The target is a cupin type-2 domain-containing protein from Pseudomonadota: MSTLNNIFLASLLAMLSTTALAHSPAGEEKLTSLVDATLPAQVWVNAKALHVQFAPGASAAPHTHPGPVFVVVVAGKVESSLDGGKVESYSVGDAWYEAPGQEHRVARNASQTEPAAVVAWLLSDGKTPLVKPLGVPAAR

The starting nanobody, numbered sequentially rather than by an antibody scheme: QLQLVESGGGLVQAGGSMRLSCAASGSISNNGMGWHRQAPGKQRELVAAISDDGTYEDDSVKGRFTISRDNTKNTVYLQMNSLKVEDTAVYYCARFNKFSMLVWYWGQGTQVTVSS

Backbone model:
Amino acid sequence: MSTLNNIFLASLLAMLSTTALAHSPAGEEKLTSLVDATLPAQVWVNAKALHVQFAPGASAAPHTHPGPVFVVVVAGKVESSLDGGKVESYSVGDAWYEAPGQEHRVARNASQTEPAAVVAWLLSDGKTPLVKPLGVPAAR
Amino acid sequence: QLQLVESGGGLVQAGGSMRLSCAASGSISNNGMGWHRQAPGKQRELVAAISDDGTYEDDSVKGRFTISRDNTKNTVYLQMNSLKVEDTAVYYCARFNKFSMLVWYWGQGTQVTVSS
Repeated sequence: MSTLNNIFLASLLAMLSTTALAHSPAGEEKLTSLVDATLPAQVWVNAKALHVQFAPGASAAPHTHPGPVFVVVVAGKVESSLDGGKVESYSVGDAWYEAPGQEHRVARNASQTEPAAVVAWLLSDGKTPLVKPLGVPAAR
Repeated sequence: QLQLVESGGGLVQAGGSMRLSCAASGSISNNGMGWHRQAPGKQRELVAAISDDGTYEDDSVKGRFTISRDNTKNTVYLQMNSLKVEDTAVYYCARFNKFSMLVWYWGQGTQVTVSS
């Protein structure tokens, strides 16, 4: 390299350092894993997606589903507990998985004043009813 | 908003029978309907439910209580047989989403008292 090119190379290196900061993050892919579930070895031939709106203060009675369920929060904040576990709070973009027969003991809007909503995908064998009610609500 | 009005409660001797009714102010087709109860000092618990997908009766009442409905009258029934003192509670009608079990509407409740 000649001495005349040294100034150009140093400027290019400085520009490369600052161009990393100048690029918009909007063009970069960002992945966040929400659910990573291994499904039971069974044939799941039906899928039903539901938009479920929770009025302020609304709650669901305890229940199970016969197949895998995938849920994502699309509005507000929802509280959920499976198998009598800790009640967890989920905001927009958060998701959870319910295994076949897992007991959904708490499902409610976290707010007394604002609506919430989820989209739920219910997989099934196409024959078994999609919901089985349970008697006593789980602890909050 | 949908209104649910329970009737048929009261005092009954143990071993007796009673039928509760829940009249809805609108269609009950394509939705879940159910009966919950709340005994003194206890949490409200699901007793029975009905939808297009079938019926459920809790294990504590299975074989004794039967839920049914008449969609043309927008009415849900709970037939209670072989009543026990432990069945004493306020019974609430509910309308819920049959896929999520989310309760949208409650009735006012009707008292059922089973005497020994």

Every structure and binding effect described here was predicted by computer, not measured.

## Mutant 1: L102Y

L102, in the binder's CDR3 loop, rested against target residues F54, A58, S59 and A60. Changing it to tyrosine gave a poorer predicted binder than the starting design. The mutant could not be placed reliably on the target, so its contacts were unknown, but the larger, rigid ring may not have fitted where leucine did.

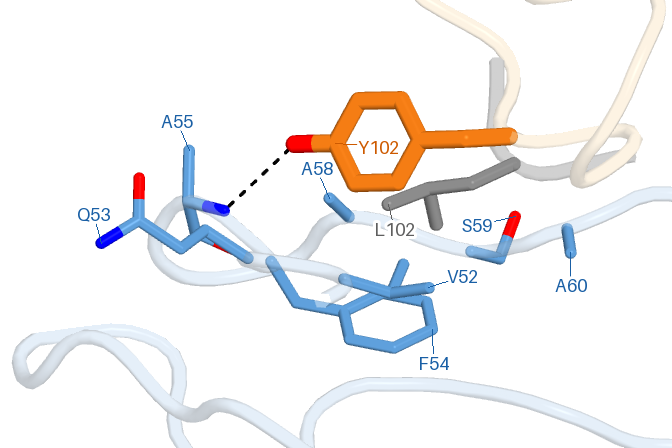
L102Y, with the old side chain in gray, the new one in orange and target residues, including F54, A58, S59 and A60, in blue. These views use one predicted model apiece and draw its polar contacts as dashes; the text counts only contacts that most of the models share.

## Mutant 2: F99Y

F99Y added a hydroxyl to a CDR3 ring that lay against the target's K48, L50 and L130. The calculation favored it, and it became the running best. Y99 touched the same residues, so the contacts alone did not explain the gain. Perhaps a ring with a polar tip suited a patch that mixes leucines with a charged lysine.

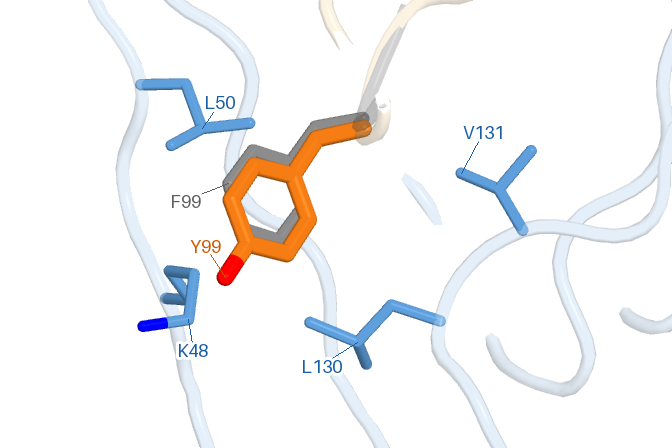
F99Y beside target residues K48, L50, L130 and V131.

## Mutant 3: L102Y with Y99

L102Y was next made alongside Y99, again replacing the leucine that met the target's F54 and A58 through A60. It was predicted to weaken binding greatly relative to the running best. No dependable binding arrangement emerged, suggesting that tyrosine was an awkward fit with either aromatic residue at position 99.

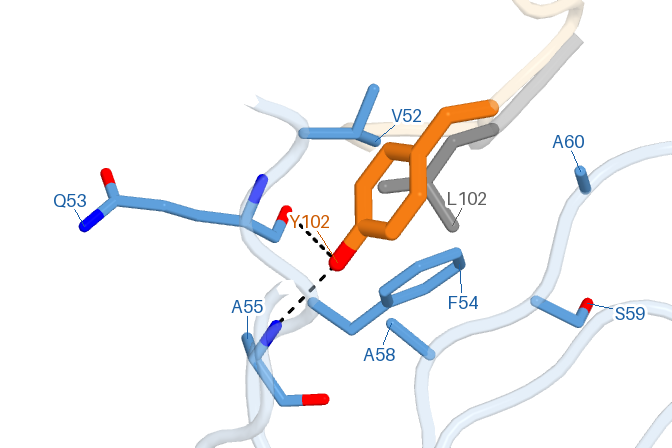
L102Y among target residues including V52, F54, A58 and A60.

## Mutant 4: M101H

M101 in CDR3 touched the target's A61, H63, V131 and P133, and its backbone hydrogen-bonded to that of A61. Histidine in its place was strongly disfavored by the calculation, and the modelled complex became uncertain. Methionine is slender, flexible and nonpolar, and a stiff, polar ring probably could not follow the same path between these residues.

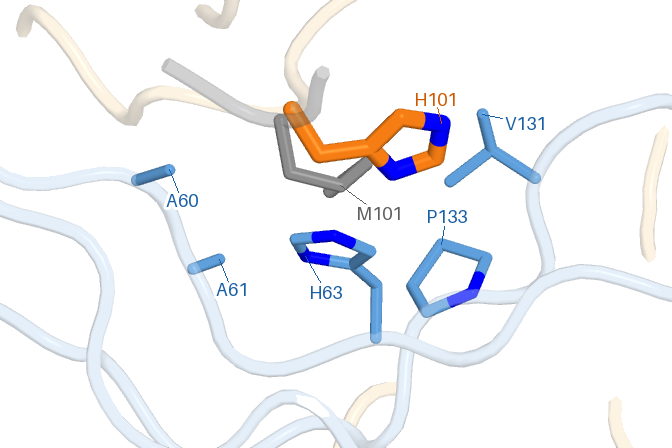
M101H with target residues A61, H63, V131 and P133.

## Mutant 5: Y56L and S100R

Y56L replaced a CDR2 tyrosine that lay on the target's P133 and L134 and hydrogen-bonded to the backbone of G135. S100R replaced a CDR3 serine that touched the target's V52. Together they made a much poorer predicted binder, with no trustworthy placement. Losing the ring or crowding a long, charged arginine into the interface could each have hurt, and the pair did not distinguish them.

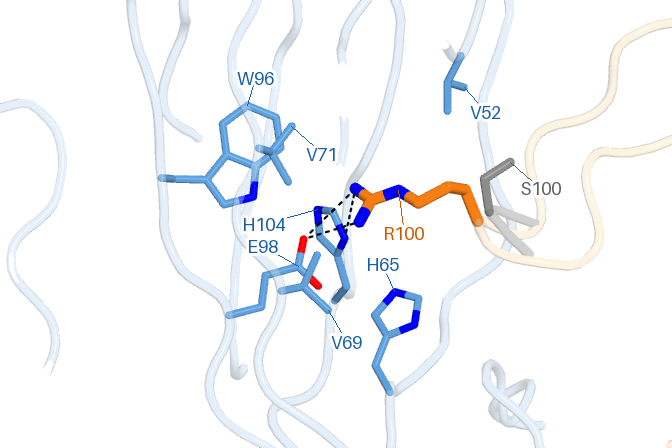
S100R with target residues including V52, H65, W96 and E98.

## Mutant 6: S100N

S100N exchanged the same serine, next to the target's V52, for asparagine. This was predicted to strengthen binding, and N100 joined Y99 in the running best. The V52 contact gave way to a hydrogen bond from the backbone of N100 to the target's H63. Since that bond did not use the side chain, asparagine may have helped indirectly, by adjusting the shape of the loop.

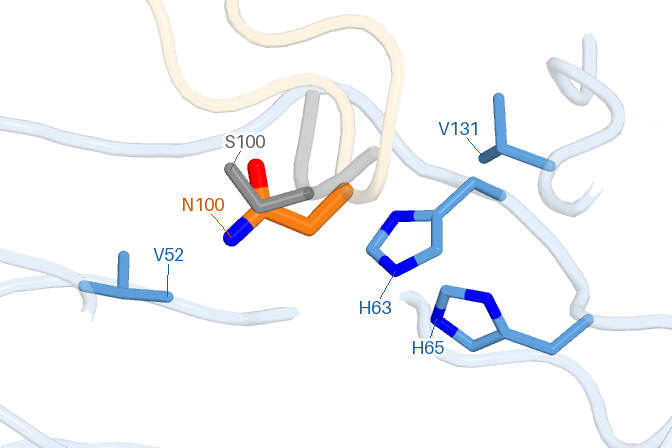
S100N near target residues V52, H63, H65 and V131.

## Mutant 7: N100T

Threonine then replaced N100, whose backbone was bonded to the target's H63. Predicted binding was essentially unchanged, and the running best kept asparagine. T100 lacked the hydrogen bond and only grazed the target's L50, V52, A60 and H63. That bond therefore seemed dispensable, and a small, polar side chain may have mattered more than any particular contact.

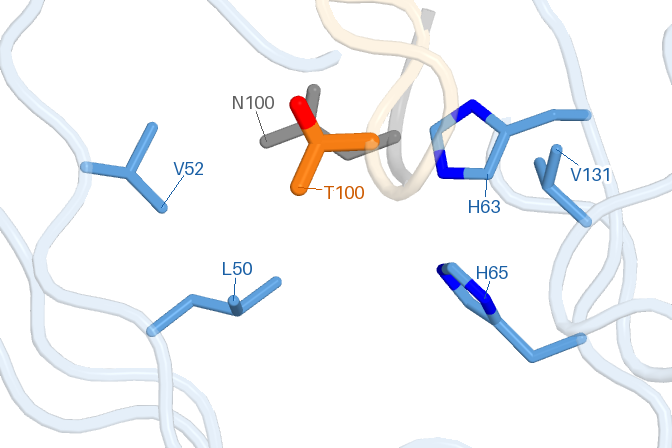
N100T with target residues L50, V52, H63 and H65.

## Mutant 8: L102V

L102V shortened the CDR3 side chain that sat against the target's F54, A58, S59 and A60. The calculation heavily disfavored it and found no convincing way to seat the binder. Valine is also hydrophobic, but it branches right beside the backbone, so it probably lacked the reach and shape of leucine.

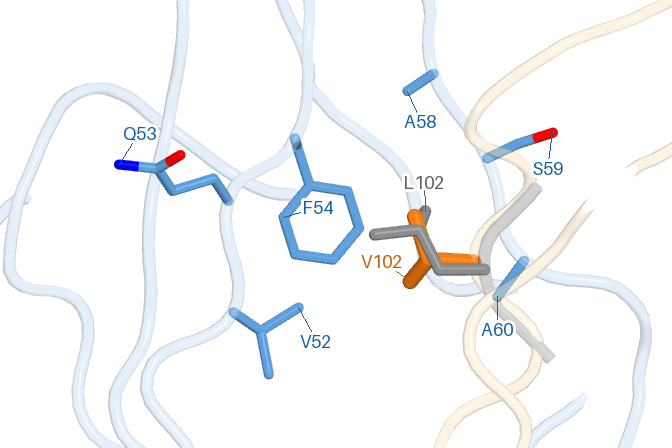
L102V beside target residues including F54, A58, S59 and A60.

## Mutant 9: M101I

Isoleucine took the place of M101, the CDR3 residue nestled among the target's A61, H63, V131 and P133. The result was a far poorer predicted binder whose position on the target was unresolved. Isoleucine is about as large as methionine and also nonpolar. Taken with the histidine result, this suggested that the site called for an unbranched, flexible chain.

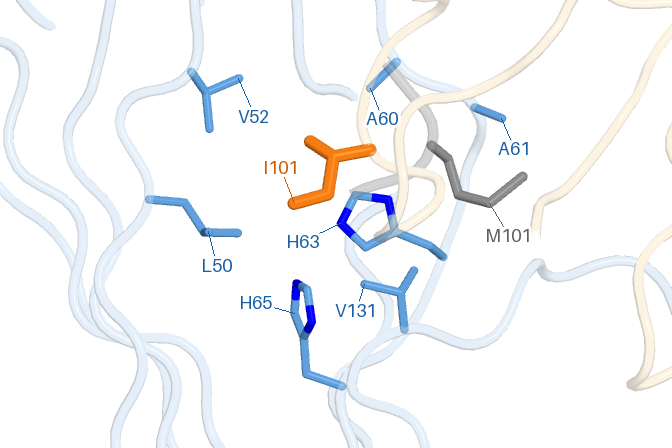
M101I among target residues including A60, A61, H63 and V131.

## Mutant 10: Y99N

Y99N swapped the CDR3 ring that contacted the target's K48, L50 and L130 for a short amide. It was predicted to weaken binding sharply, and no reliable complex remained to inspect. Phenylalanine and tyrosine both offer a broad face to leucines and to the carbon stem of a lysine, and asparagine was probably too small and polar to do so.

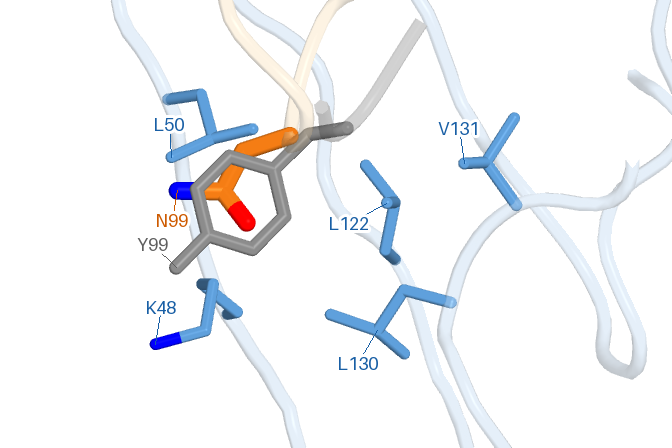
Y99N laid onto the earlier design's pose, with target residues K48, L50, L122 and L130.

## Mutant 11: Y56N

In the running best, Y56 of CDR2 touched the target's P133 and hydrogen-bonded to the backbone of G135. Mutating it to asparagine was disfavored by the calculation. N56 still reached P133 but lost the bond, while the backbone of the binder's Y99 gained one to the target's H65. That gain apparently did not make up for losing the ring, as aromatic faces tend to stack well on proline.

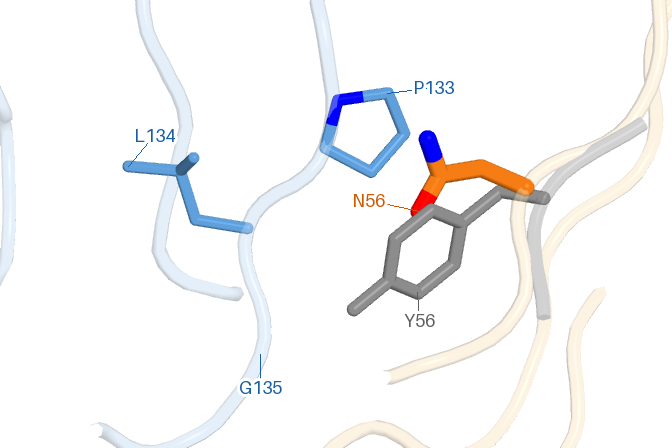
Y56N next to target residues P133, L134 and G135.

## Mutant 12: D58Q

D58Q removed the charge from a CDR2 residue that hydrogen-bonded to the backbone of the target's V136. The mutant was about an equal predicted binder, so D58 stayed. Q58 leaned on the target's G135 instead, and the binder's E45 and L46 lost their respective contacts with the target's V136 and A61. These interactions may have contributed little, or the new contact may have offset their loss.

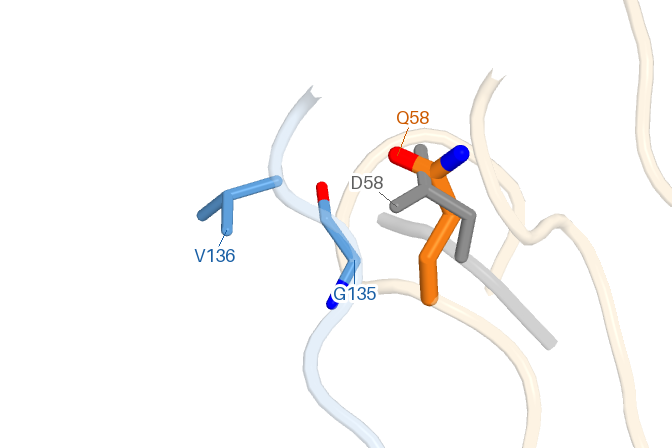
D58Q with target residues G135 and V136.

## Mutant 13: Y99D and M101F

Within CDR3, Y99D replaced the ring beside the target's K48, L50 and L130, and M101F replaced the methionine touching its A61, H63, V131 and P133. The pair was strongly disfavored by the calculation, leaving no credible pose. Aspartate might have paired with K48, but it gave up the aromatic surface, while phenylalanine put a rigid ring where a flexible chain had been. Either could have been responsible.

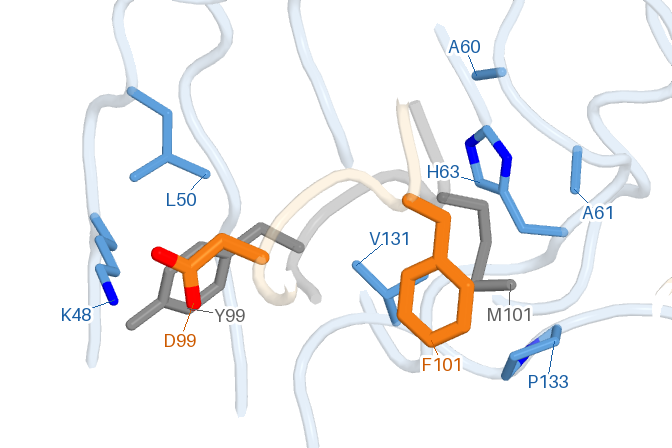
M101F and Y99D with target residues including K48, L50, A61, H63 and V131.

## Mutant 14: N100L and L102M

N100L changed the CDR3 residue bonded through its backbone to the target's H63, and L102M changed the one lying against the target's F54 and A58 through A60. The combination was predicted to weaken binding. L100 touched the target's V52 and lost the hydrogen bond. M102 kept F54 and A60 but traded A58 and S59 for the target's V52 and Q53. This shift toward the strand may have seated the loop less well, though neither mutation was tested alone.

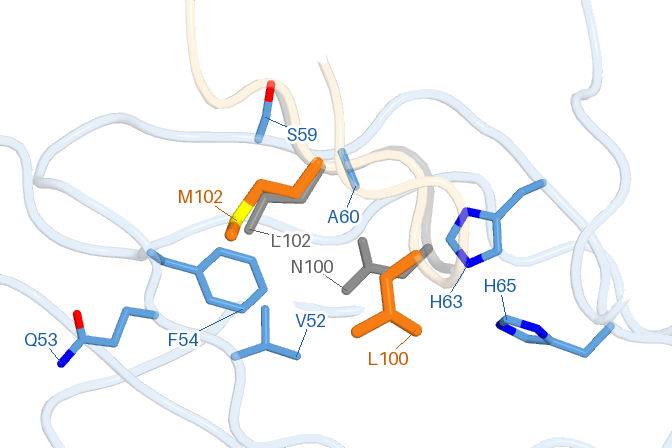
L102M and N100L with target residues including V52, Q53, F54 and H63.

## Mutant 15: Y56T

Y56T put threonine in place of the CDR2 tyrosine that met the target's P133 and bonded to the G135 backbone. It produced a much poorer predicted binder, which could not be positioned with any certainty. Like asparagine, threonine had no ring to lay against the proline, and its branching near the backbone may have added a further cost.

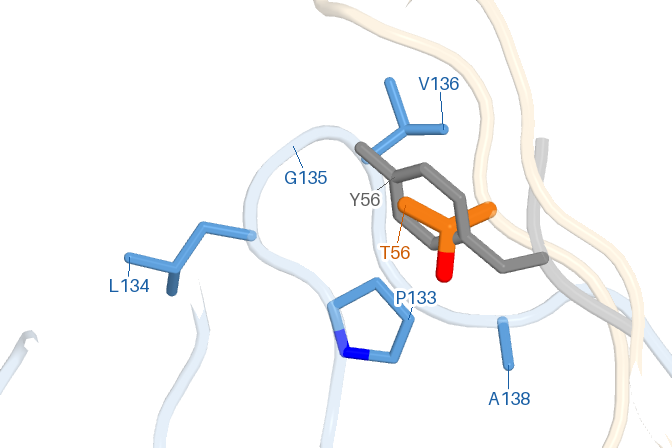
Y56T near target residues P133, L134, G135 and V136.

## Mutant 16: Y56F and V103I

Y56F kept the CDR2 ring beside the target's P133 and removed the hydroxyl that bonded to G135. V103I enlarged a CDR3 residue joined to the target's S59 by a backbone-to-backbone hydrogen bond. The calculation strongly favored the pair, and both entered the running best.

F56 lay across the target's P133, L134 and G135, I103 preserved the S59 bond, and the binder's L46 lost contact with the target's A61. Without a hydroxyl to position, the ring may have settled more snugly, but isoleucine could also have steadied CDR3. Neither mutation could be given the credit alone.

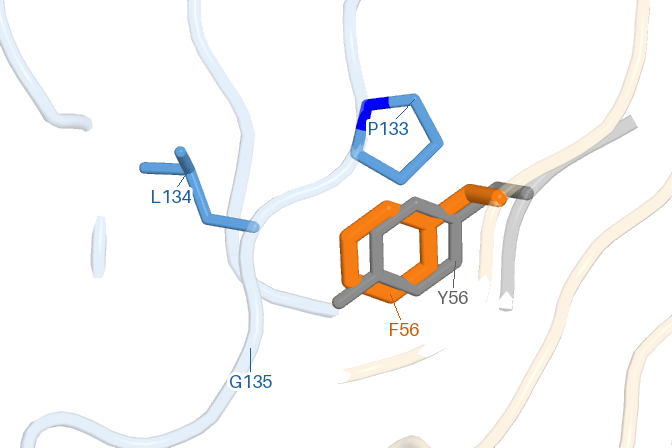
Y56F beside target residues P133, L134 and G135.

## Mutant 17: G54E

G54E gave a charged side chain to a CDR2 glycine that had no lasting contact with the target. It was predicted to weaken binding. E54 reached the target's P129, but the binder's neighboring D53 lost its own contact with that proline. The mutation may merely have exchanged one contact for another, while placing like charges side by side and sacrificing the flexibility of glycine.

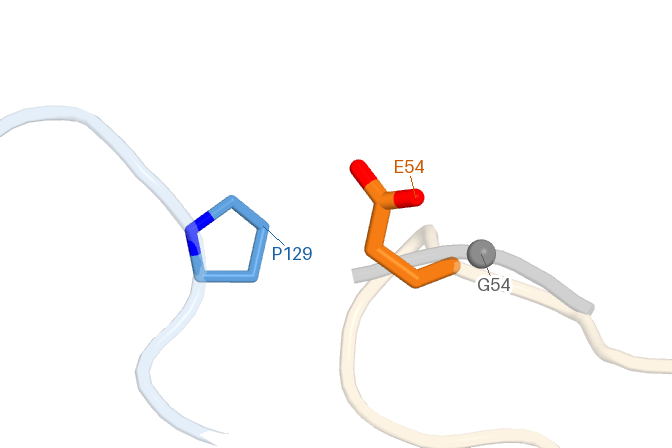
G54E with target residue P129.

## Mutant 18: N31S and L102V

N31S altered a CDR1 residue that did not consistently touch the target, while L102V trimmed the leucine against the target's F54, A58, S59 and A60. This mutant was a poorer predicted binder than the running best. S31 likewise made no stable contact. V102 kept F54 and A60, lost A58 and S59, and touched the target's V52, as did the binder's N100. Valine's shorter reach was the likelier cause, given its earlier result alone, although N31S could not be excluded.

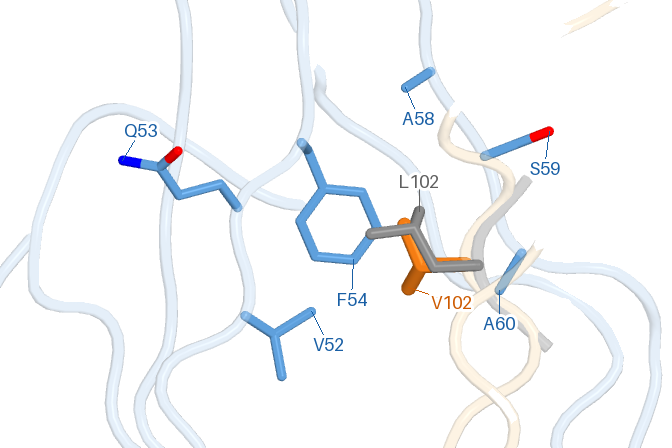
L102V with target residues including V52, F54, S59 and A60.

## The resulting design

The best design overall was mutant 16, carrying Y56F, F99Y, S100N and V103I: QLQLVESGGGLVQAGGSMRLSCAASGSISNNGMGWHRQAPGKQRELVAAISDDGTFEDDSVKGRFTISRDNTKNTVYLQMNSLKVEDTAVYYCARFNKYNMLIWYWGQGTQVTVSS

It was a far better predicted binder than the starting nanobody, and its interface was modelled with moderate confidence.

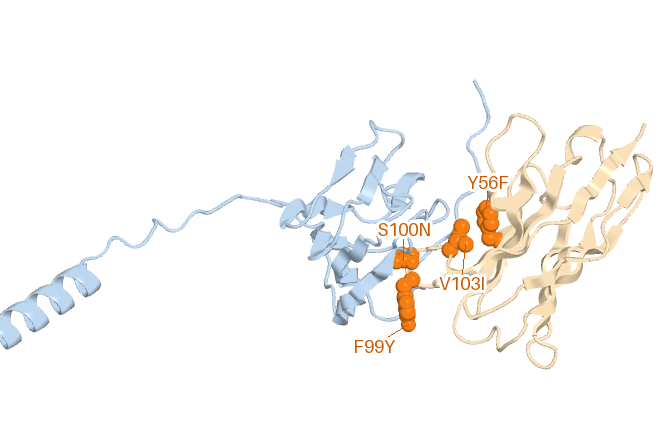
The whole final complex, with the target in pale blue, the binder in pale orange and the side chains that differ from the start as orange spheres.

## What this target wants from a binder

The predictions favored an interface built on CDR3, with the backbones of binder residues 101 and 103 hydrogen-bonded to those of the target's A61 and S59. Position 99 did best with an aromatic ring, preferably tyrosine, against the target's K48, L50 and L130. Flexible methionine was preferred at 101, among the target's A61, H63, V131 and P133, and leucine at 102, against its F54 and A58 through A60. Position 100 suited a small, polar residue, with asparagine and threonine about equal.

In CDR2, the predictions favored an aromatic ring at 56 over the target's P133, and the best combination paired phenylalanine there with isoleucine at 103. Position 58 accepted either aspartate or glutamine.

The changes to avoid were small polar replacements for the rings at 56 and 99, rings or branching at 101, tyrosine or valine at 102, and glutamate at 54. Arginine or leucine at 100 and methionine at 102 were also disfavored, though only in double mutants. At 101 and 102, even conservative hydrophobic swaps were predicted to weaken binding, so side-chain shape appeared to matter as much as nonpolar character.